Researcher: The binder covers a hydrophobic helical patch and a neighbouring loop on its target, a bacterial acetyltransferase.

The target sequence is: MTNRFGNYVLDIELFFLWIVGYIPSHFIRKLIYLIAGIKLGRSSTFHMGARFYQPKNISIGEDTIIGDHAFIDGRARVSIGSHTDIASQLMIYNSEHDLDSLDFNAIEEPVTIGDYCFIGPRVIIMPGVKIGDGAVVAGGAVVTKDVPNGSIVGGVPAKLIGERQHKKYQYRLGRPRLFQ

The starting minibinder, 73 residues long, is: SHREKIGEMIAKLLDRVLELNPSPMAYRLKRQLEKAHAEGNKAGMIATLIQIGWINEEVADDVLDVIQEVLDQ

Folding the sequences together gives this model.
């Protein structure tokens, strides 16, 4: 399936989706992302500059905003819940190489982010991580292990630093604006 | 059925469009969308929905919801 000619076609598709990320209209970006196979719920959006691998494996709930210049590797399933606020430059990696294998094989594991989460800027989420509902990830963190519901984590690697005080979440994140 | 769900979503969308902007263009797009749905014309539905969403920013999210449902068909 992936010969030299097929790899060029895939590269062109990825490039096109990257260019689409810089169209300032939320409507046009979301329309093209939906056609590409991303599941994006009502009032959810990617801000400008997003990049994707395998958009058909990416699912975002409703009322979720993902900040500009996100990178989401959909070569394994990526699920992001509803009412989740993600700041700029999120990086989700679903693949890493097994350093202990003789063939240096890729390891591809799904990533899940729950509902009502806050993810700070420049967070890196490693393969197979599950971030529970209501969790908070401090900016700059590298998340290598699951984050329990309502926990606050930070650092490299991310570790527990607290718990959220409120258990009932009923807020909305607001509408995207032009050039966001 | 999935087709009936799309029909209900279209009806709700068109009611809102005409409530917000009752114009000759809006009535034309309503007829066009209803015809495309009745004919099972998936491409026609999507093209018409894009026109509705482009002209009526207030219903853009509703339009995108219907488009996603049509694409999932």
């Amino acid at each position: 399936m992936t010969n030299r000619f097929g790899n060029y076609v895939l590269d062109i598709e990825l490039f096109f989706l990257w260019i689409v990320g810089y169209i300032p209209s939320h409507f046009i970006r979301k329309l093209i992302y939906l056609i590409a196979g991303i599941k994006l719920g009502r009032s959810s959006t990617f801000h400008m500059g997003a990049r994707f691998y395998q958009p058909k494996n990416i699912s975002i709930g409703e009322d979720t905003i993902i900040g500009d210049h996100a990178f989401i590797d959909g070569r394994a399933r990526v699920s992001i819940g509803s009412h989740t606020d993600i700041a700029s430059q999120l990086m989700i990696y679903n693949s890493e190489h097994d350093l202990d294998s003789l063939d240096f094989n890729a390891i591809e594991e799904p990533v899940t982010i729950g509902d009502y989460c806050f993810i700070g800027p420049r967070v890196i989420i490693m393969p197979g991580v599950k971030i529970g509902d209501g969790a908070v990830v401090a900016g700059g963190a590298v998340v290598t292990k699951d984050v329990p519901n309502g926990s606050i984590v930070g650092g490299v690697p991310a570790k527990l630093i607290g718990e959220r005080q409120h258990k009932k979440y009923q807020y909305r994140l607001g509408r995207p604006r032009l050039f966001q | 059925s999935h087709r009936e769900k799309i029909g209900e979503m279209i009806a709700k969308l068109l009611d809102r469009v005409l409530e917000l902007n009752p114009s000759p263009m809006a009535y034309r797009l309503k007829r066009q969308l209803e015809k495309a749905h009745a004919e099972g014309n998936k491409a026609g539905m999507i093209a018409t929905l894009i026109q509705i969403g482009w002209i009526n920013e207030e219903v853009a999210d509703d339009v995108l919801d219907v488009i996603q449902e049509v694409l999932d068909q």

How do they meet?

Modeller: Binder helices 3 and 4 lie against the target's Phe27, Ile28, Leu31 and Leu34, and helix 4 also reaches the target loop around Arg42. All structures and binding outcomes here are computed predictions, not measurements.

Researcher: What's the likely effect of changing the binder's isoleucine 50 to alanine and glutamine 68 to arginine?

Modeller: Likely a gain in binding, so this variant becomes the parent. On helix 4, Arg68 keeps glutamine's contact with target Leu34 and its hydrogen bond to the Leu40 backbone, adding packing and a backbone hydrogen bond at target Gly41. On helix 3, Ala50 only grazes target Leu31, where isoleucine packs. Binder Asp61 gains a hydrogen bond to target Ser43, while binder Asp65 stops resting on target Arg42. The extra loop bonds may explain the gain, but this pair alone cannot assign credit.

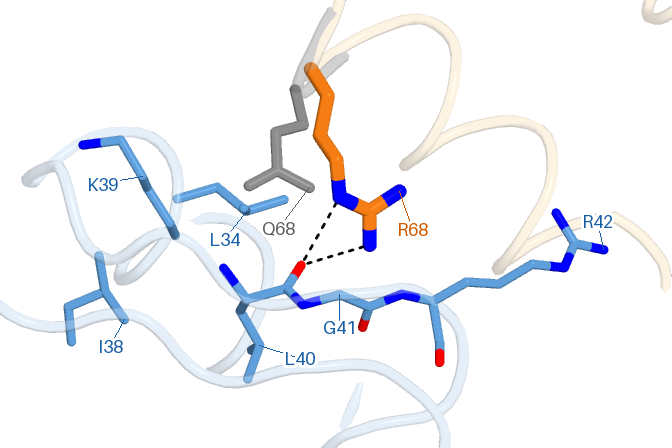
Glutamine 68 to arginine near target Leu34, Leu40 and Gly41, with the old side chain gray, the new one orange and target residues blue. The close-ups each come from a single predicted structure, whose polar contacts are dashed; the discussion ignores those that don't recur across predictions.

Researcher: Does the aspartate 61 to glutamate variant enhance binding?

Modeller: Yes, it enhances predicted binding and is carried forward. Both acids, on helix 4, form a salt bridge with target Lys30 and lie against target Arg42. Glutamate adds a backbone hydrogen bond with Arg42, and its bond to target Ser43 now goes to the backbone. The extra methylene probably allows a better fit against the loop.

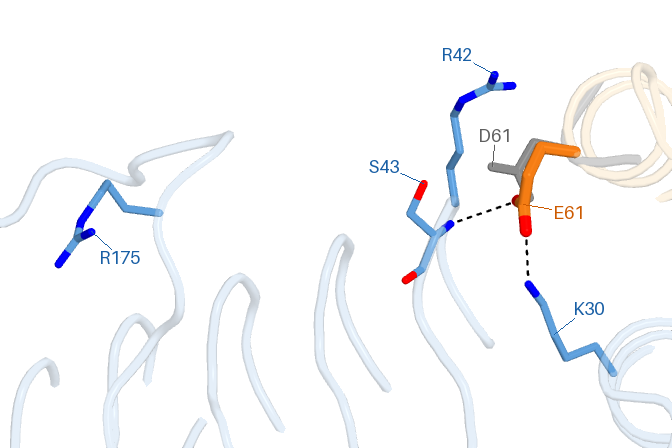
Aspartate 61 to glutamate, with target Lys30, Arg42 and Ser43.

Researcher: Do leucine 64 to isoleucine and leucine 71 to phenylalanine weaken or strengthen the grip?

Modeller: They greatly weaken the predicted grip, leaving no reliable bound structure. In the parent's helix 4, Leu64 nestles among target Phe27, Lys30, Leu31 and Leu34, and Leu71 also meets that Leu34. Isoleucine's branch near the backbone or phenylalanine's bulk could disturb this fit.

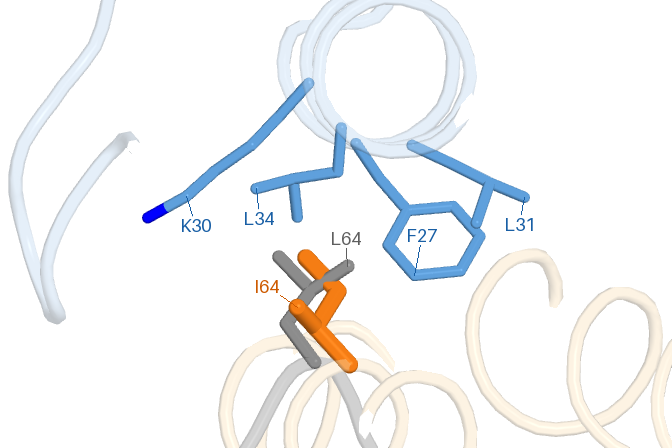
Leucine 64 to isoleucine among target Phe27, Lys30, Leu31 and Leu34.

Researcher: Is binding enhanced by serine 1 to aspartate?

Modeller: No, predicted binding is essentially unaltered, and the parent stays. Neither residue at this end of the binder keeps contact with the target, so the added charge presumably has little to act on.

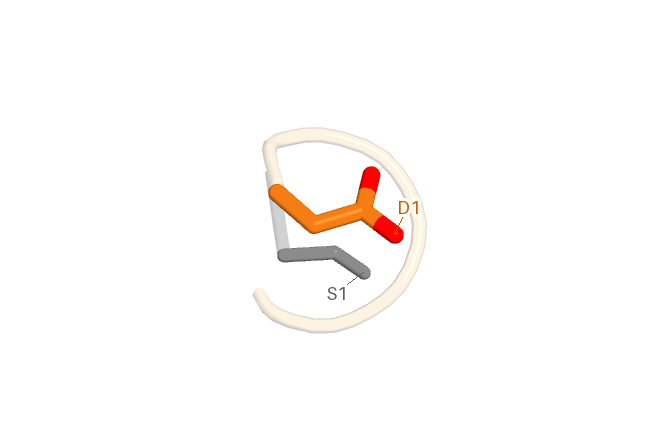
Serine 1 to aspartate, with no target residue near enough to draw.

Researcher: What's the likely effect of glycine 53 to methionine with leucine 64 to isoleucine?

Modeller: Likely a large loss, with no dependable placement of the binder. Gly53 on helix 3 just brushes target Phe27, so methionine may lack room. Ile64 appears in another poor variant here, which casts suspicion on it without isolating it.

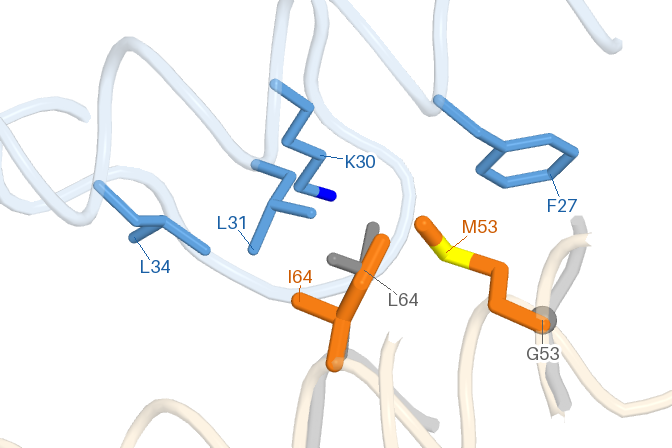
Leucine 64 to isoleucine and glycine 53 to methionine, with target Phe27, Lys30, Leu31 and Leu34.

Researcher: Does alanine 26 to asparagine with alanine 50 to leucine enhance binding?

Modeller: No, it sharply reduces predicted binding, and the complex is too uncertain to read. Binder Ala26, on helix 2, has no lasting target contact, while Ala50 skims target Phe27 and Leu31. Asparagine might destabilize its helix, or leucine might fit poorly, but the contacts don't settle it.

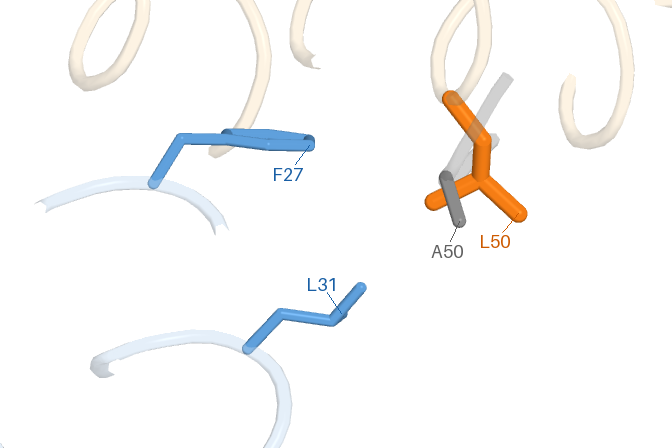
Alanine 50 to leucine beside target Phe27 and Leu31.

Researcher: Does glutamate 61 to tyrosine weaken or strengthen the grip?

Modeller: It is predicted to weaken it severely, and no trustworthy arrangement emerges. Tyrosine cannot replace glutamate's salt bridge to target Lys30, and its ring probably suits the space beside target Arg42 and Ser43 poorly.

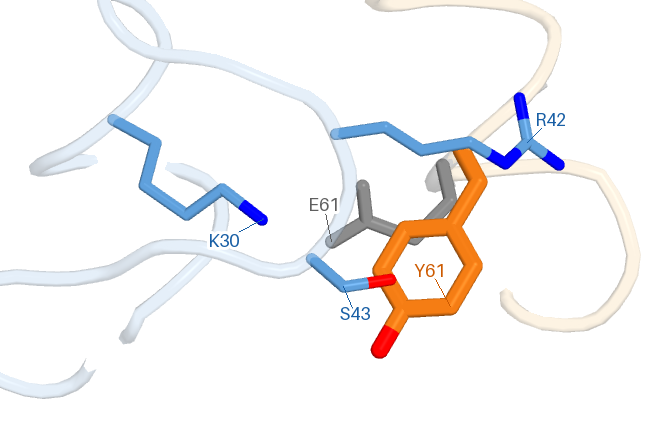
Glutamate 61 to tyrosine, with target Lys30, Arg42 and Ser43.

Researcher: Is binding enhanced by tryptophan 54 to isoleucine plus glutamate 61 to glutamine?

Modeller: No, modelled binding is greatly diminished. Trp54 on helix 3 covers target Phe27 and Ile28, whereas isoleucine reaches only Phe27. Neutral Gln61 still touches target Arg42 and bonds to Ser43, but loses the Lys30 salt bridge and the backbone hydrogen bond with Arg42. Lost charge and reduced hydrophobic cover may both matter.

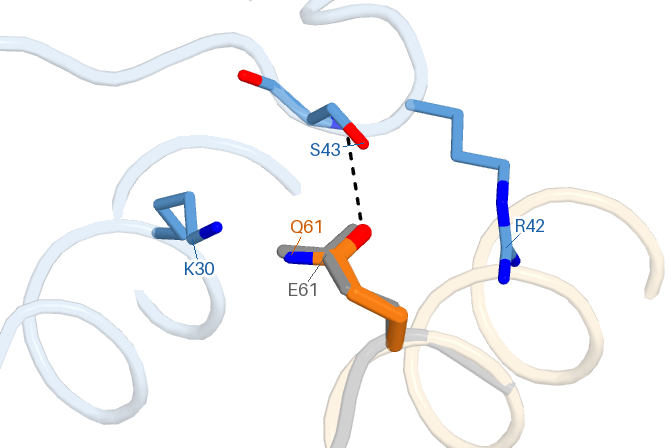
Glutamate 61 to glutamine near target Lys30, Arg42 and Ser43.

Researcher: What's the likely effect of returning arginine 68 to glutamine?

Modeller: Likely a loss in binding. Glutamine holds target Leu34 and Leu40 but releases Gly41, and binder Glu61 loses its backbone bond with target Arg42. New contacts from binder Leu71 to target Ile35 and binder Asp72 to target Lys39 apparently don't compensate. This isolates a benefit of arginine, plausibly its longer reach to the loop backbone.

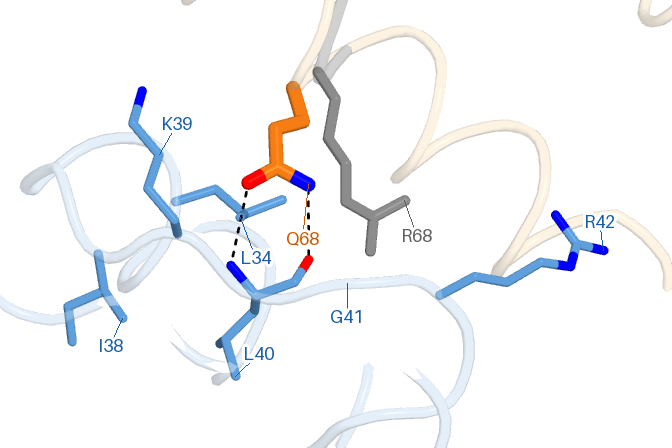
Arginine 68 to glutamine, with target Leu34, Lys39, Leu40 and Gly41.

Researcher: Does glycine 53 to leucine with aspartate 65 to glutamine enhance binding?

Modeller: No, expected binding falls steeply, and the binder's position becomes uncertain. Leucine may crowd target Phe27, while glutamine removes the charge that lets Asp65, on helix 4, form a salt bridge with target Arg42. Either could be responsible.

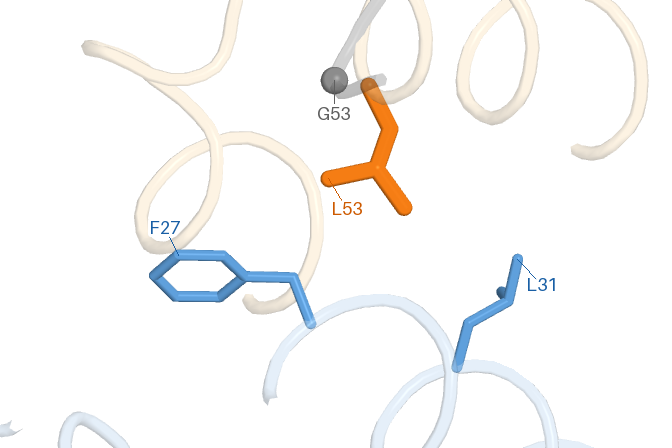
Glycine 53 to leucine beside target Phe27 and Leu31.

Researcher: Do alanine 60 to serine and isoleucine 67 to valine weaken or strengthen the grip?

Modeller: They strengthen the predicted grip, and both enter the parent. These helix 4 positions keep their partners, target Phe27 for Ser60 and target Leu31 for Val67. Elsewhere, binder Ile46 gains contact with target Ile35, and binder Trp54 leaves Phe27. The helices may settle differently, though the local contacts don't explain the gain.

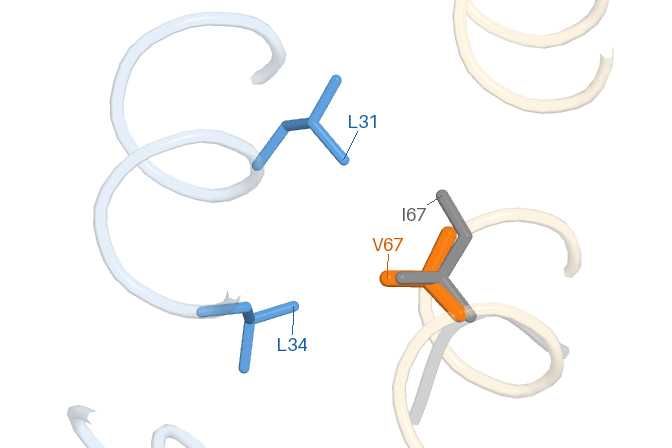
Isoleucine 67 to valine, with target Leu31 and Leu34.

Researcher: Is binding enhanced by leucine 64 to phenylalanine plus arginine 68 to glutamate?

Modeller: No, computed binding is diminished. Phe64 retains leucine's partners, while Glu68 keeps target Leu34 and Leu40 but loses Gly41. Target Phe27 also trades binder Val63 for Trp54. Losing Gly41 echoes the glutamine variant, although the larger ring may contribute too.

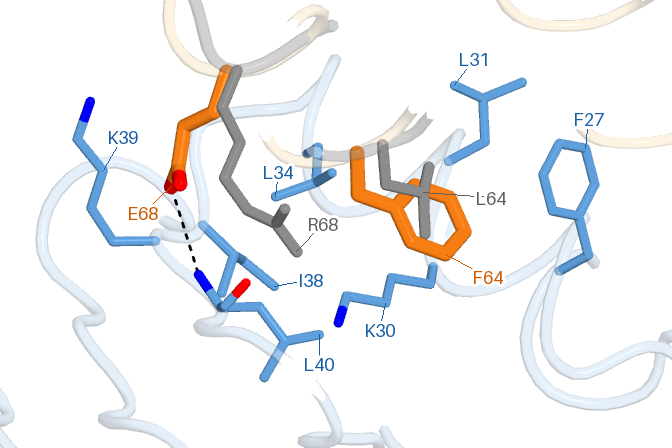
Leucine 64 to phenylalanine and arginine 68 to glutamate, with target Phe27, Leu31, Leu34 and Leu40.

Researcher: What's the likely effect of isoleucine 46 to glutamate with valine 63 to leucine?

Modeller: Likely a large loss. On helix 3, Glu46 gives up isoleucine's contact with target Ile35. On helix 4, Leu63 still meets target Phe27, but binder Asp65 no longer packs against target Arg42. A charge near the hydrophobic patch is a plausible cause, though leucine's bulk cannot be excluded.

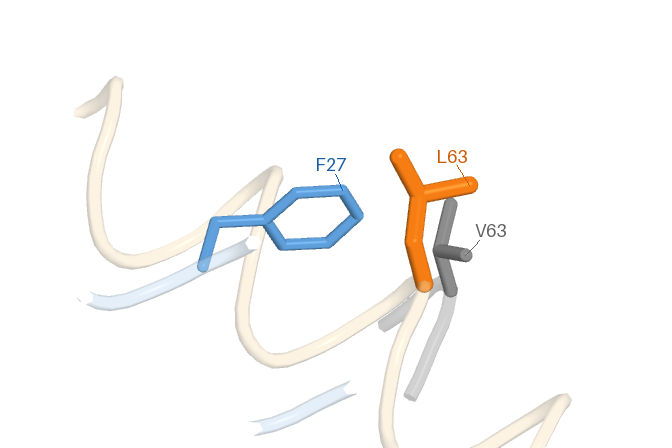
Valine 63 to leucine beside target Phe27.

Researcher: Does the arginine 68 to methionine variant enhance binding?

Modeller: No, it greatly reduces predicted binding. Methionine lies against target Leu34, Lys39 and Leu40, but makes neither backbone hydrogen bond. Binder Glu61 loses its packing and backbone bond with target Arg42, while gaining a hydrogen bond to target His26. Since glutamine keeps the Leu40 bond and costs less, hydrogen bonding here seems to matter more than packing.

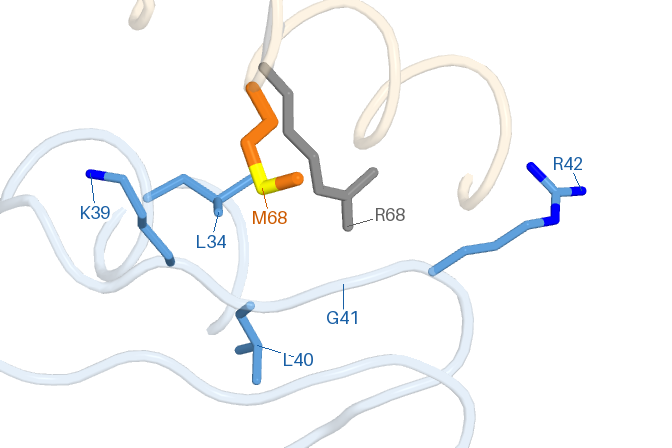
Arginine 68 to methionine, with target Leu34, Lys39, Leu40 and Gly41.

Researcher: Do aspartate 65 to glutamate and arginine 68 to glutamine weaken or strengthen the grip?

Modeller: They weaken the modelled grip. Glu65 keeps the salt bridge to target Arg42 without the packing, and Gln68 again misses target Gly41. Binder Ile46 leaves target Ile35, and binder Trp54 regains target Phe27. Binder Glu61 exchanges its backbone bond with Arg42 for packing against target Ser43. Glutamine alone is unfavorable, so Glu65 need not be harmful.

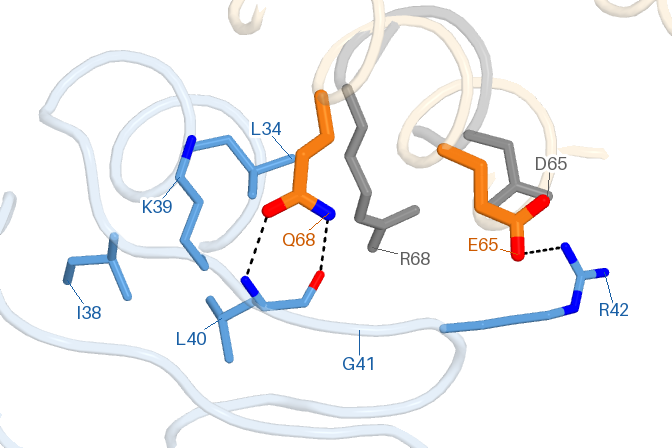
Arginine 68 to glutamine and aspartate 65 to glutamate, with target Leu40, Gly41 and Arg42.

Researcher: Is binding enhanced by leucine 49 to tyrosine plus tryptophan 54 to valine?

Modeller: No, predicted binding is diminished. On helix 3, position 49 only grazes target Phe27 either way, while Val54 keeps target Ile28 and adds Phe27. The contacts offer no clear reason, though valine may bury less surface than tryptophan.

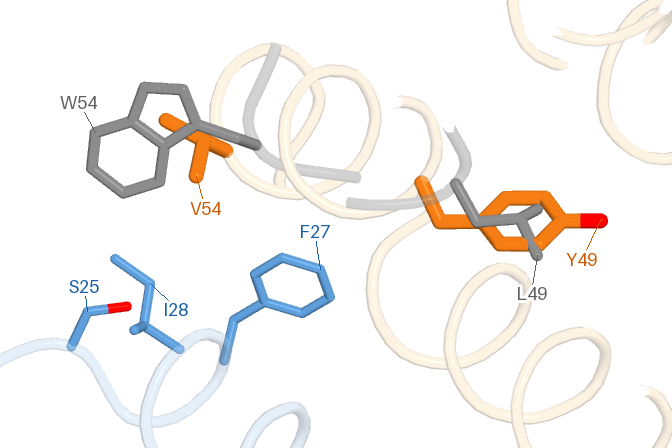
Tryptophan 54 to valine and leucine 49 to tyrosine, with target Ser25, Phe27 and Ile28.

Researcher: Which variant ranks best overall?

Modeller: The parent carrying Ala50, Ser60, Glu61, Val67 and Arg68. It is predicted to bind far better than the start, with a confidently modelled interface.

Its sequence is: SHREKIGEMIAKLLDRVLELNPSPMAYRLKRQLEKAHAEGNKAGMIATLAQIGWINEEVSEDVLDVVREVLDQ

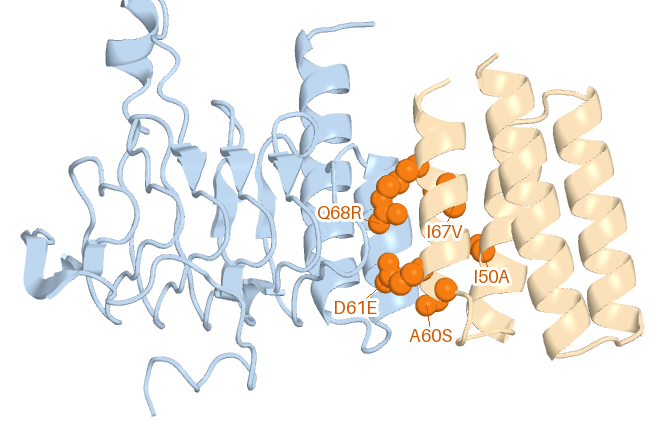
The final complex, with the target pale blue, the binder pale orange and side chains that differ from the start as orange spheres.

Researcher: What does this target want from a binder?

Modeller: The predictions favor a hydrophobic face with polar anchors at the target loop. The clearest preferences are binder Arg68, a long hydrogen bond donor reaching the backbone of target Leu40 and Gly41, and binder Glu61, an acid linking target Lys30, Arg42 and Ser43. Binder Asp62 and Asp65 add salt bridges to Arg42.

On the binder's packing face, the favored design has Leu64 at the centre, a large aromatic at 54, aliphatic residues at 46, 63, 67 and 71, and small ones at 50, 53 and 60. Those preferences are less certain because they rest on paired mutations. The predictions argue against replacing Arg68 or Glu61 and, more tentatively, against bulk at 53, isoleucine at 64, charge at 46 or a smaller side chain at 54.